A binder for this site on the CRIM domain of Schizosaccharomyces pombe Sin1, a subunit of target of rapamycin complex 2, faces two kinds of chemistry at once. A loop rich in aspartate and glutamate, which are costly to take out of water, lies beside a hydrophobic cluster of phenylalanines.

Target sequence: TSALRALLEHKENSSQNGPLAENFATFSGHAESNALRLNIYFPSSESPSKPLFVELRKNVLVSEAIGYILLQYVNQQLVPPIEDEAQNPNYWNLRIVEDDGELDEDFPALDRVGPLSKFGFDAFALVKATPAQIKENQ

Starting minibinder, 88 residues: MNEEEVREQLAKLLIQQRFYQDALRIKQARLRAYQGSGDRSSSMRRAIADRKALIAKTERKLEKLARQIAETRVELVEAMARSARSSS

Structure prediction before any mutation:
């Protein structure tokens, strides 16, 4: 039972962040030499000008990147905490940021089905989707 | 940088240029709409001035990108020449 108990505790630890970790941890680029290395801003956070550094697999889709970024927000315990309902990639979009982390209103939210690498930028903001956008993202 | 890395950098810069060109067209269209509204108030004149400043900022970014693209094209030619020497 000791070996079984250790295995169960190991499994529980590996899924500690629940659905976000289970679905999105695999997109980490940490072990890859050609990973996308990005600075992510969170305008809805208490530190909107302070980016979080993330590493993603080179071929990640925008939708997959959003899920991974949400996982990092939760794992890093950024404030304010994201409500359980909003721990869903469909509630968020990625947008291109300017030099100081500000958004340009004329850059649309990124196309979610495209590979993130195709956009050619090294910094983005995770932005709350509007109700209309949430319906479109579903 | 080897040839592949330079090609990737150039591709990224060209993509960025397209985004800023599209943003410029949108900003120019919005400025024309403000100027065509017939509103002569001081708040509209300020909005027009602000829009012109945004356009100028975008134009400066495009000028910087054009220089970076030109520099990267030179780097690519040099990297290709190095590759050709190594394979002979």
């Amino acid at each position: 039972t000791s070996a079984l108990r250790a295995l169960l505790e190991h499994k529980e630890n590996s899924s500690q962040n629940g659905p976000l970790a289970e679905n999105f941890a695999t997109f980490s680029g940490h072990a890859e030499s050609n990973a996308l290395r990005l600075n992510i801003y969170f305008p809805s956070s208490e530190s909107p000008s302070k980016p979080l550094f993330v590493e993603l697999r080179k071929n990640v889709l925008v939708s997959e990147a959003i899920g991974y970024i949400l996982l990092q927000y939760v794992n890093q315990q950024l404030v304010p905490p994201i409500e359980d309902e909003a721990q869903n990639p469909n509630y968020w979009n990625l947008r291109i940021v300017e030099d100081d982390g500000e958004l340009d209103e004329d850059f649309p939210a990124l196309d979610r089905v495209g590979p993130l690498s195709k956009f050619g930028f090294d910094a983005f903001a995770l932005v709350k989707a509007t109700p209309a956008q949430i319906k479109e993202n579903q | 940088m080897n040839e592949e890395e330079v090609r990737e950098q150039l591709a990224k810069l060209l993509i960025q240029q397209r985004f800023y060109q599209d943003a410029l067209r949108i900003k120019q269209a919005r400025l024309r709409a403000y100027q065509g509204s017939g509103d002569r108030s001081s708040s509209m004149r300020r909005a027009i001035a602000d829009r012109k400043a945004l356009i100028a900022k975008t134009e400066r970014k495009l000028e910087k990108l054009a220089r970076q693209i030109a520099e990267t094209r030179v780097e690519l030619v040099e990297a290709m020449a190095r590759s050709a020497r190594s394979s002979s």

All structures and changes in binding described here were computed, not measured.

In the starting model, binder helix 1 laid I15, F19, Y20 and A23 over the cluster formed by target F107, F119 and F121, while binder Q16 hydrogen-bonded to the backbone of target G120. The acidic loop made salt bridges with binder K27 and R30 on helix 1, and R51, K57 and K61 on helix 2. Each round edited the parent sequence, meaning the best design up to that point.

Round 1, F19->L/K27->R, ranked about level with the parent sequence, which was retained. Of the target contacts I96, F107, F119 and F121, the smaller leucine kept only F121. The arginine added a salt bridge to target E98 and rested against D106 and F107, so the edits may have offset each other.

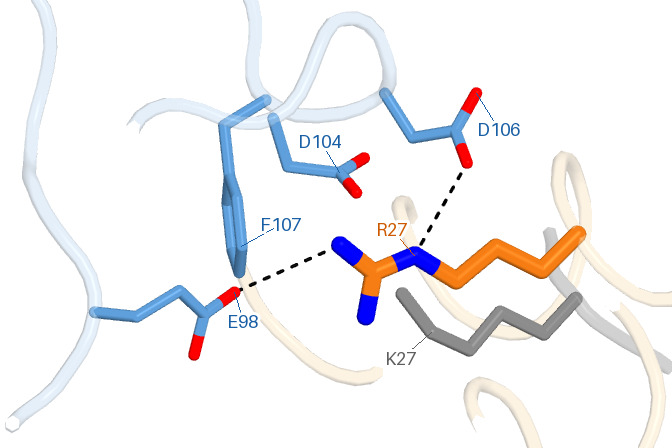
Binder K27->R near target E98, D104, D106 and F107, with the old side chain gray, the new one orange and target residues blue. These views use one predicted model apiece and draw its polar contacts as dashes; the text goes by what most predictions agree on, which may be fewer bonds.

In round 2, Y20->L/K61->E brought a large predicted loss. The binder could not be placed reliably, leaving its new contacts unknown. Binder Y20 had covered target F107 and F121, and K61 had paired with target E98 and D99. Losing the ring or putting a carboxylate among acids could each have been responsible.

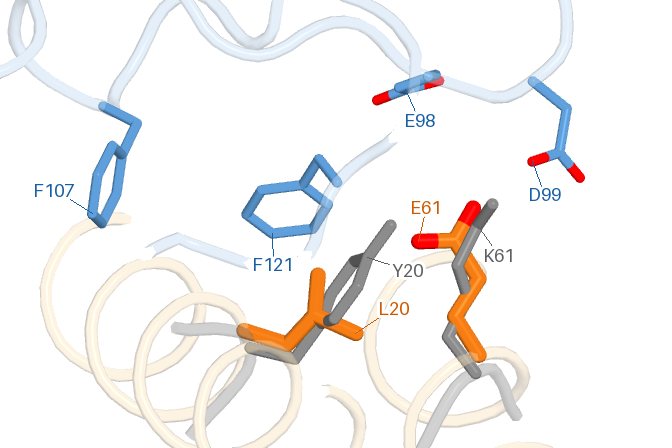
Binder Y20->L/K61->E with target E98, D99, F107 and F121.

Round 3 tried K27->Q, which probably ranked worse. The lysine's salt bridges to target D104 and D106 gave way to a glancing contact with F107, and the binder shifted. Glutamine appeared to offer little in place of those polar contacts.

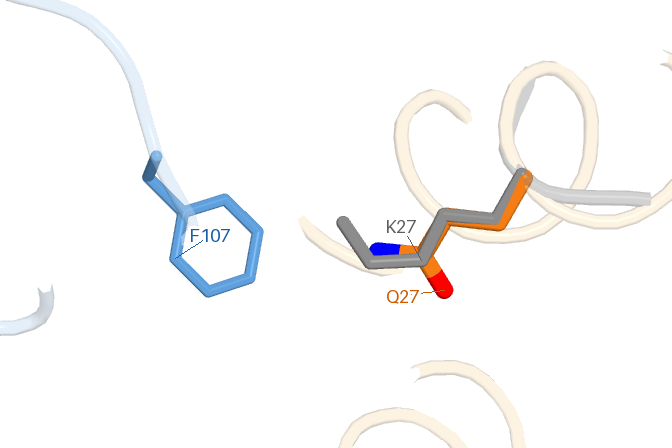
Binder K27->Q beside target F107, with the old binder laid onto the new pose.

Y20->W/R30->Y ranked worse in round 4. It enlarged the ring that had lain on target F107 and F121 and removed an arginine paired with target E105 and D106. No dependable model of the complex emerged, and neither edit could be singled out.

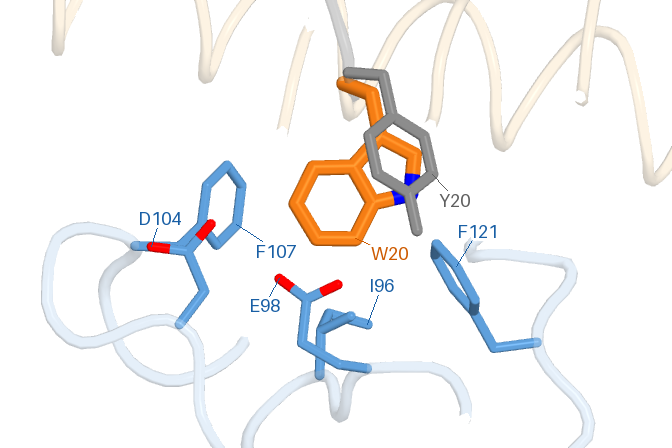
Binder Y20->W among target I96, E98, D104, F107 and F121.

Round 5, F19->Y, gave a slight predicted gain and became the parent sequence. Tyrosine stayed against target I96, F119 and F121 but no longer met F107. Its hydroxyl showed no hydrogen bond, so the contacts did not explain the gain.

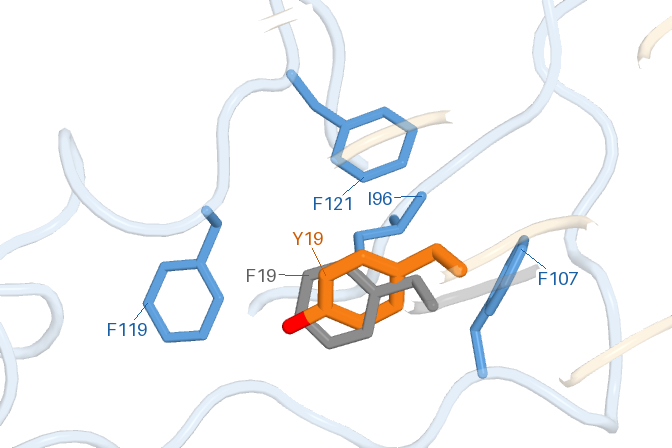
Binder F19->Y with target I96, F107, F119 and F121.

With A23->V/R30->K, round 6 left the ranking essentially unchanged and was not carried forward. Valine touched target F107 as alanine had. Lysine preserved the salt bridge to target D106 but not E105, while binder K64 picked up target D99, perhaps an even trade.

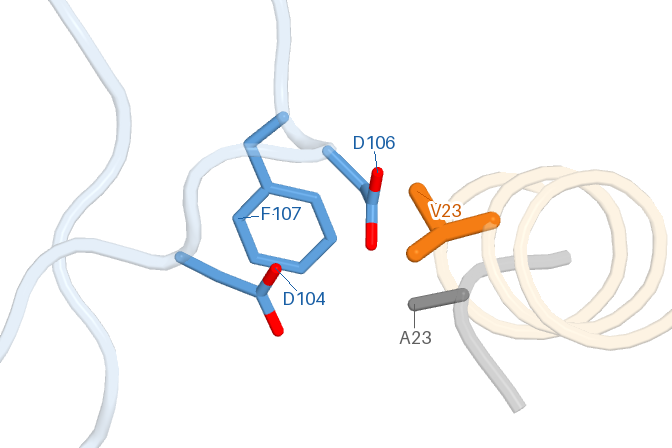
Binder A23->V near target D104, D106 and F107.

Round 7 combined A23->V/K27->R for a predicted loss. Valine still met target F107, and arginine kept the bridges to D104 and D106. Elsewhere, binder I26, R51 and K57 lost target D106, E105 and E102, respectively. Each edit had appeared in a neutral pair, so two larger side chains a helical turn apart may have been harder to accommodate together.

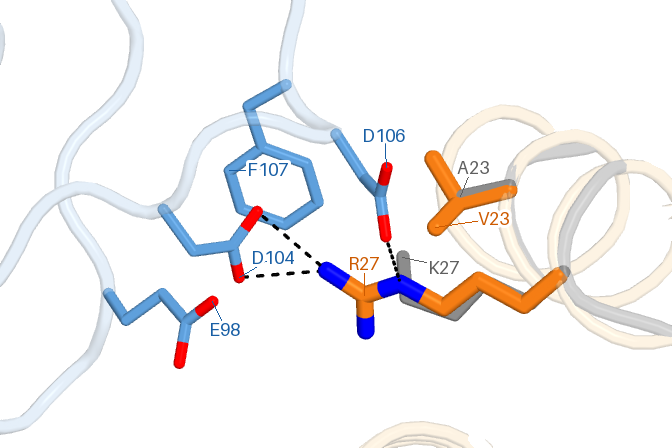
Binder A23->V/K27->R with target E98, D104, D106 and F107, the old binder superimposed on the new pose.

In round 8, I15->R/S43->D ranked worse. Isoleucine had rested on target F119, whereas arginine lay against target K118 and hydrogen-bonded to its backbone. Binder position 43 made no lasting contact either way, but R51 and K57 on the same helix lost salt bridges. The missing hydrophobic contact or the added acid could have contributed.

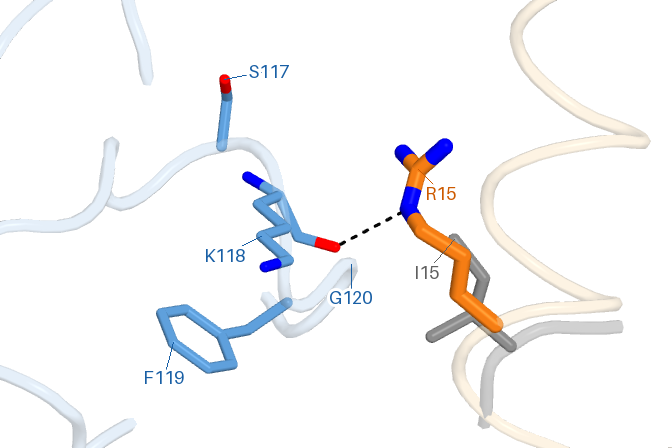
Binder I15->R beside target S117, K118, F119 and G120.

Round 9, K12->Q/Q16->N, produced no clear predicted change, and the parent sequence stood. Where lysine had only brushed target G120, glutamine lay against F119 and G120 and bonded to the S117 backbone. The shorter amide at binder position 16 still reached the target G120 backbone and F121. Salt bridges lost from helix 2 may have cancelled any benefit.

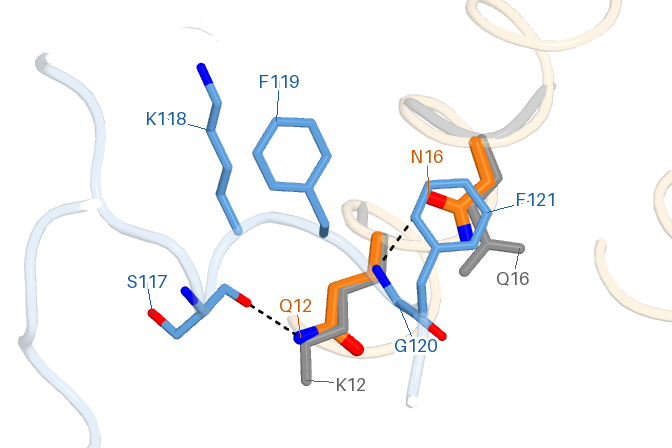
Binder K12->Q/Q16->N along target S117 to F121, with the old binder laid onto the new pose.

Y19->L/Q21->R ranked better in round 10 and became the parent sequence. Leucine exchanged target I96 and F119 for F107 while keeping F121, and binder Q16 gained a hydrogen bond to the target F119 backbone. Binder position 21 had no stable partner before or after, although extra positive charge might suit an acidic site from a distance. The two contributions could not be separated.

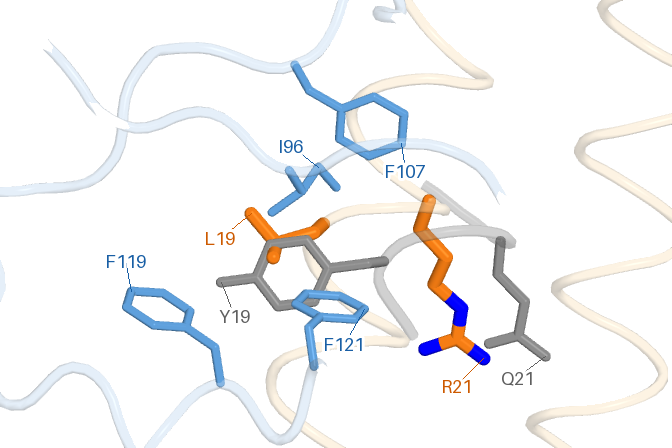
Binder Y19->L/Q21->R with target I96, F107, F119 and F121.

Round 11 made the single edit Y20->N, and the predicted loss was large. Asparagine reached target F107 but not F121. Binder Q16 also lost its bond to target F119, and binder K27 its bridge to target D106. The tyrosine ring seemed to span the two phenylalanines and steady the neighbouring contacts.

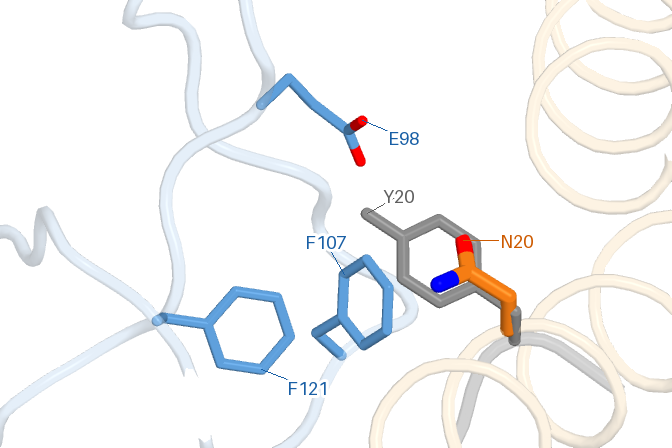
Binder Y20->N near target E98, F107 and F121.

In round 12, L19->N/K27->N delivered a predicted gain and was adopted as the parent sequence. Binder N19 left target F121, stayed on F107 and hydrogen-bonded to the F119 backbone. Binder N27 replaced the lysine's salt bridges with a hydrogen bond to target D106. The binder also moved, letting its Y20 bond to target D104 and its K12 pair with target D122. The short amides may have allowed a better polar fit, though neither was tested alone.

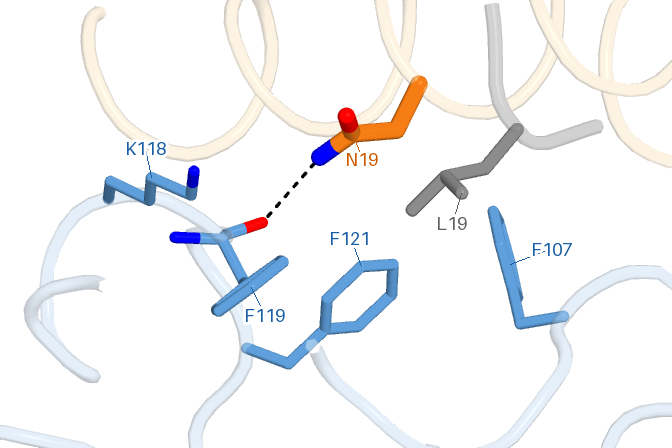
Binder L19->N with target F107, K118, F119 and F121.

Round 13, Q16->Y/Y20->W, ranked far worse. It removed the amide bonded to the target G120 backbone and the hydroxyl bonded to target D104. The bulkier rings may also have fitted poorly, but the modelled placement was too uncertain to tell.

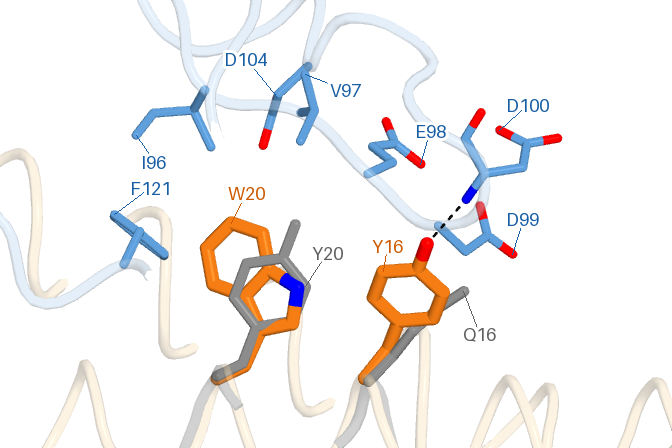
Binder Q16->Y/Y20->W near target I96 to D100, D104 and F121, the old binder overlaid on the new pose.

A round 14 pairing of E8->Q/T58->N led to a large predicted loss. Binder position 8 had no persistent contact in either form. Asparagine kept threonine's hydrogen bond to target D106 but not its close packing, while binder A23 and K61 lost D106 and binder L54 lost target E105. This suggested a disturbed fit around position 58, without excluding an effect from position 8.

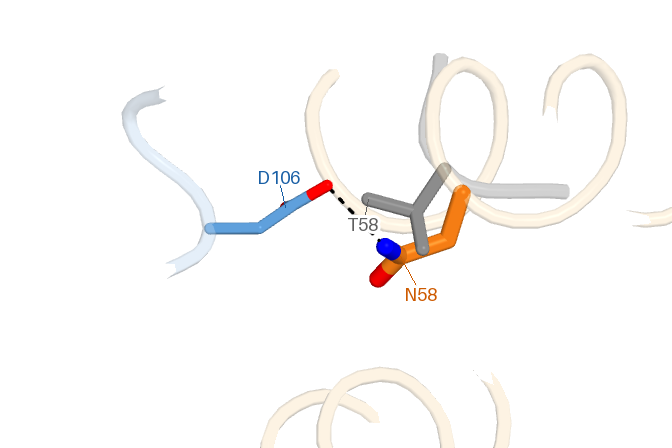
Binder T58->N beside target D106.

Round 15, K12->Y/A23->K, ranked far worse than the parent sequence. It removed the lysine paired with target D122 and put a long side chain where alanine had sat against target D106. Crowding was plausible despite the complementary charge, but there was no trustworthy pose to confirm it.

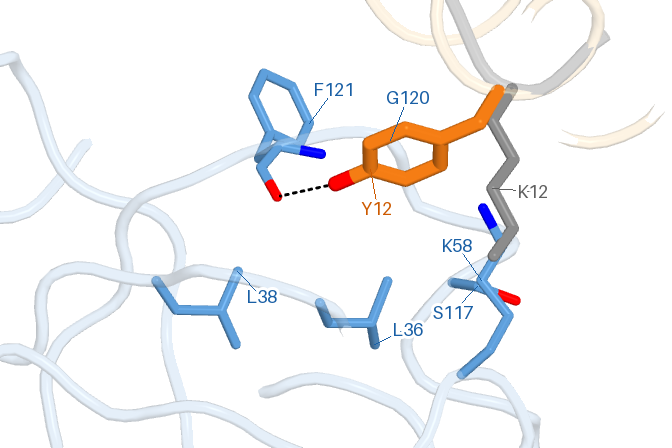
Binder K12->Y with target L36, L38, K58, S117, G120 and F121, the old binder laid onto the new pose.

The best design came from round 12 and carried F19->N/Q21->R/K27->N relative to the start. It ranked far better than the starting design, with moderate confidence in its predicted interface.

Final sequence: MNEEEVREQLAKLLIQQRNYRDALRINQARLRAYQGSGDRSSSMRRAIADRKALIAKTERKLEKLARQIAETRVELVEAMARSARSSS

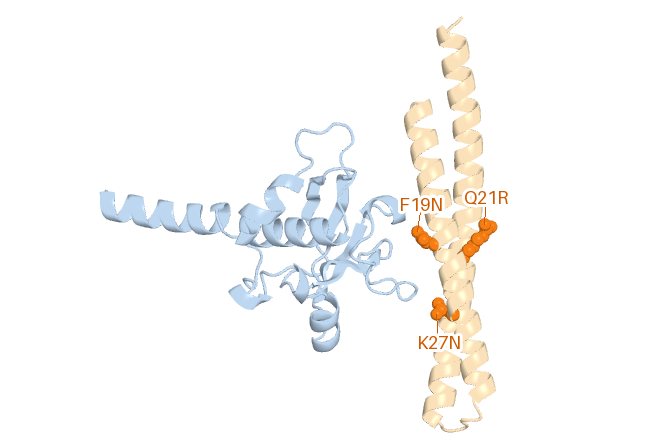
The whole final complex, with the target pale blue, the binder pale orange and side chains that differ from the start as orange spheres.

Overall, the predictions favored a binder with tyrosine at position 20, its ring across target F107 and F121 and its hydroxyl bonded to D104. Every design that replaced it ranked worse, though only asparagine was tested alone. Around it they favored hydrophobic I15 on target F119, an amide at 16 for the target G120 backbone, and a small residue at 23. Binder position 19 did not need a ring, nor 27 a charge: asparagines at both, with R21 present, ranked best.

On helix 2, the preferred design held T58 against target D106 and offered K57, K61 and K64 to the acidic loop. The edits to avoid, mostly on the evidence of pairs, were replacing Y20 or T58, adding acids to helix 2, and placing long or bulky side chains at binder positions 15, 16 or 23.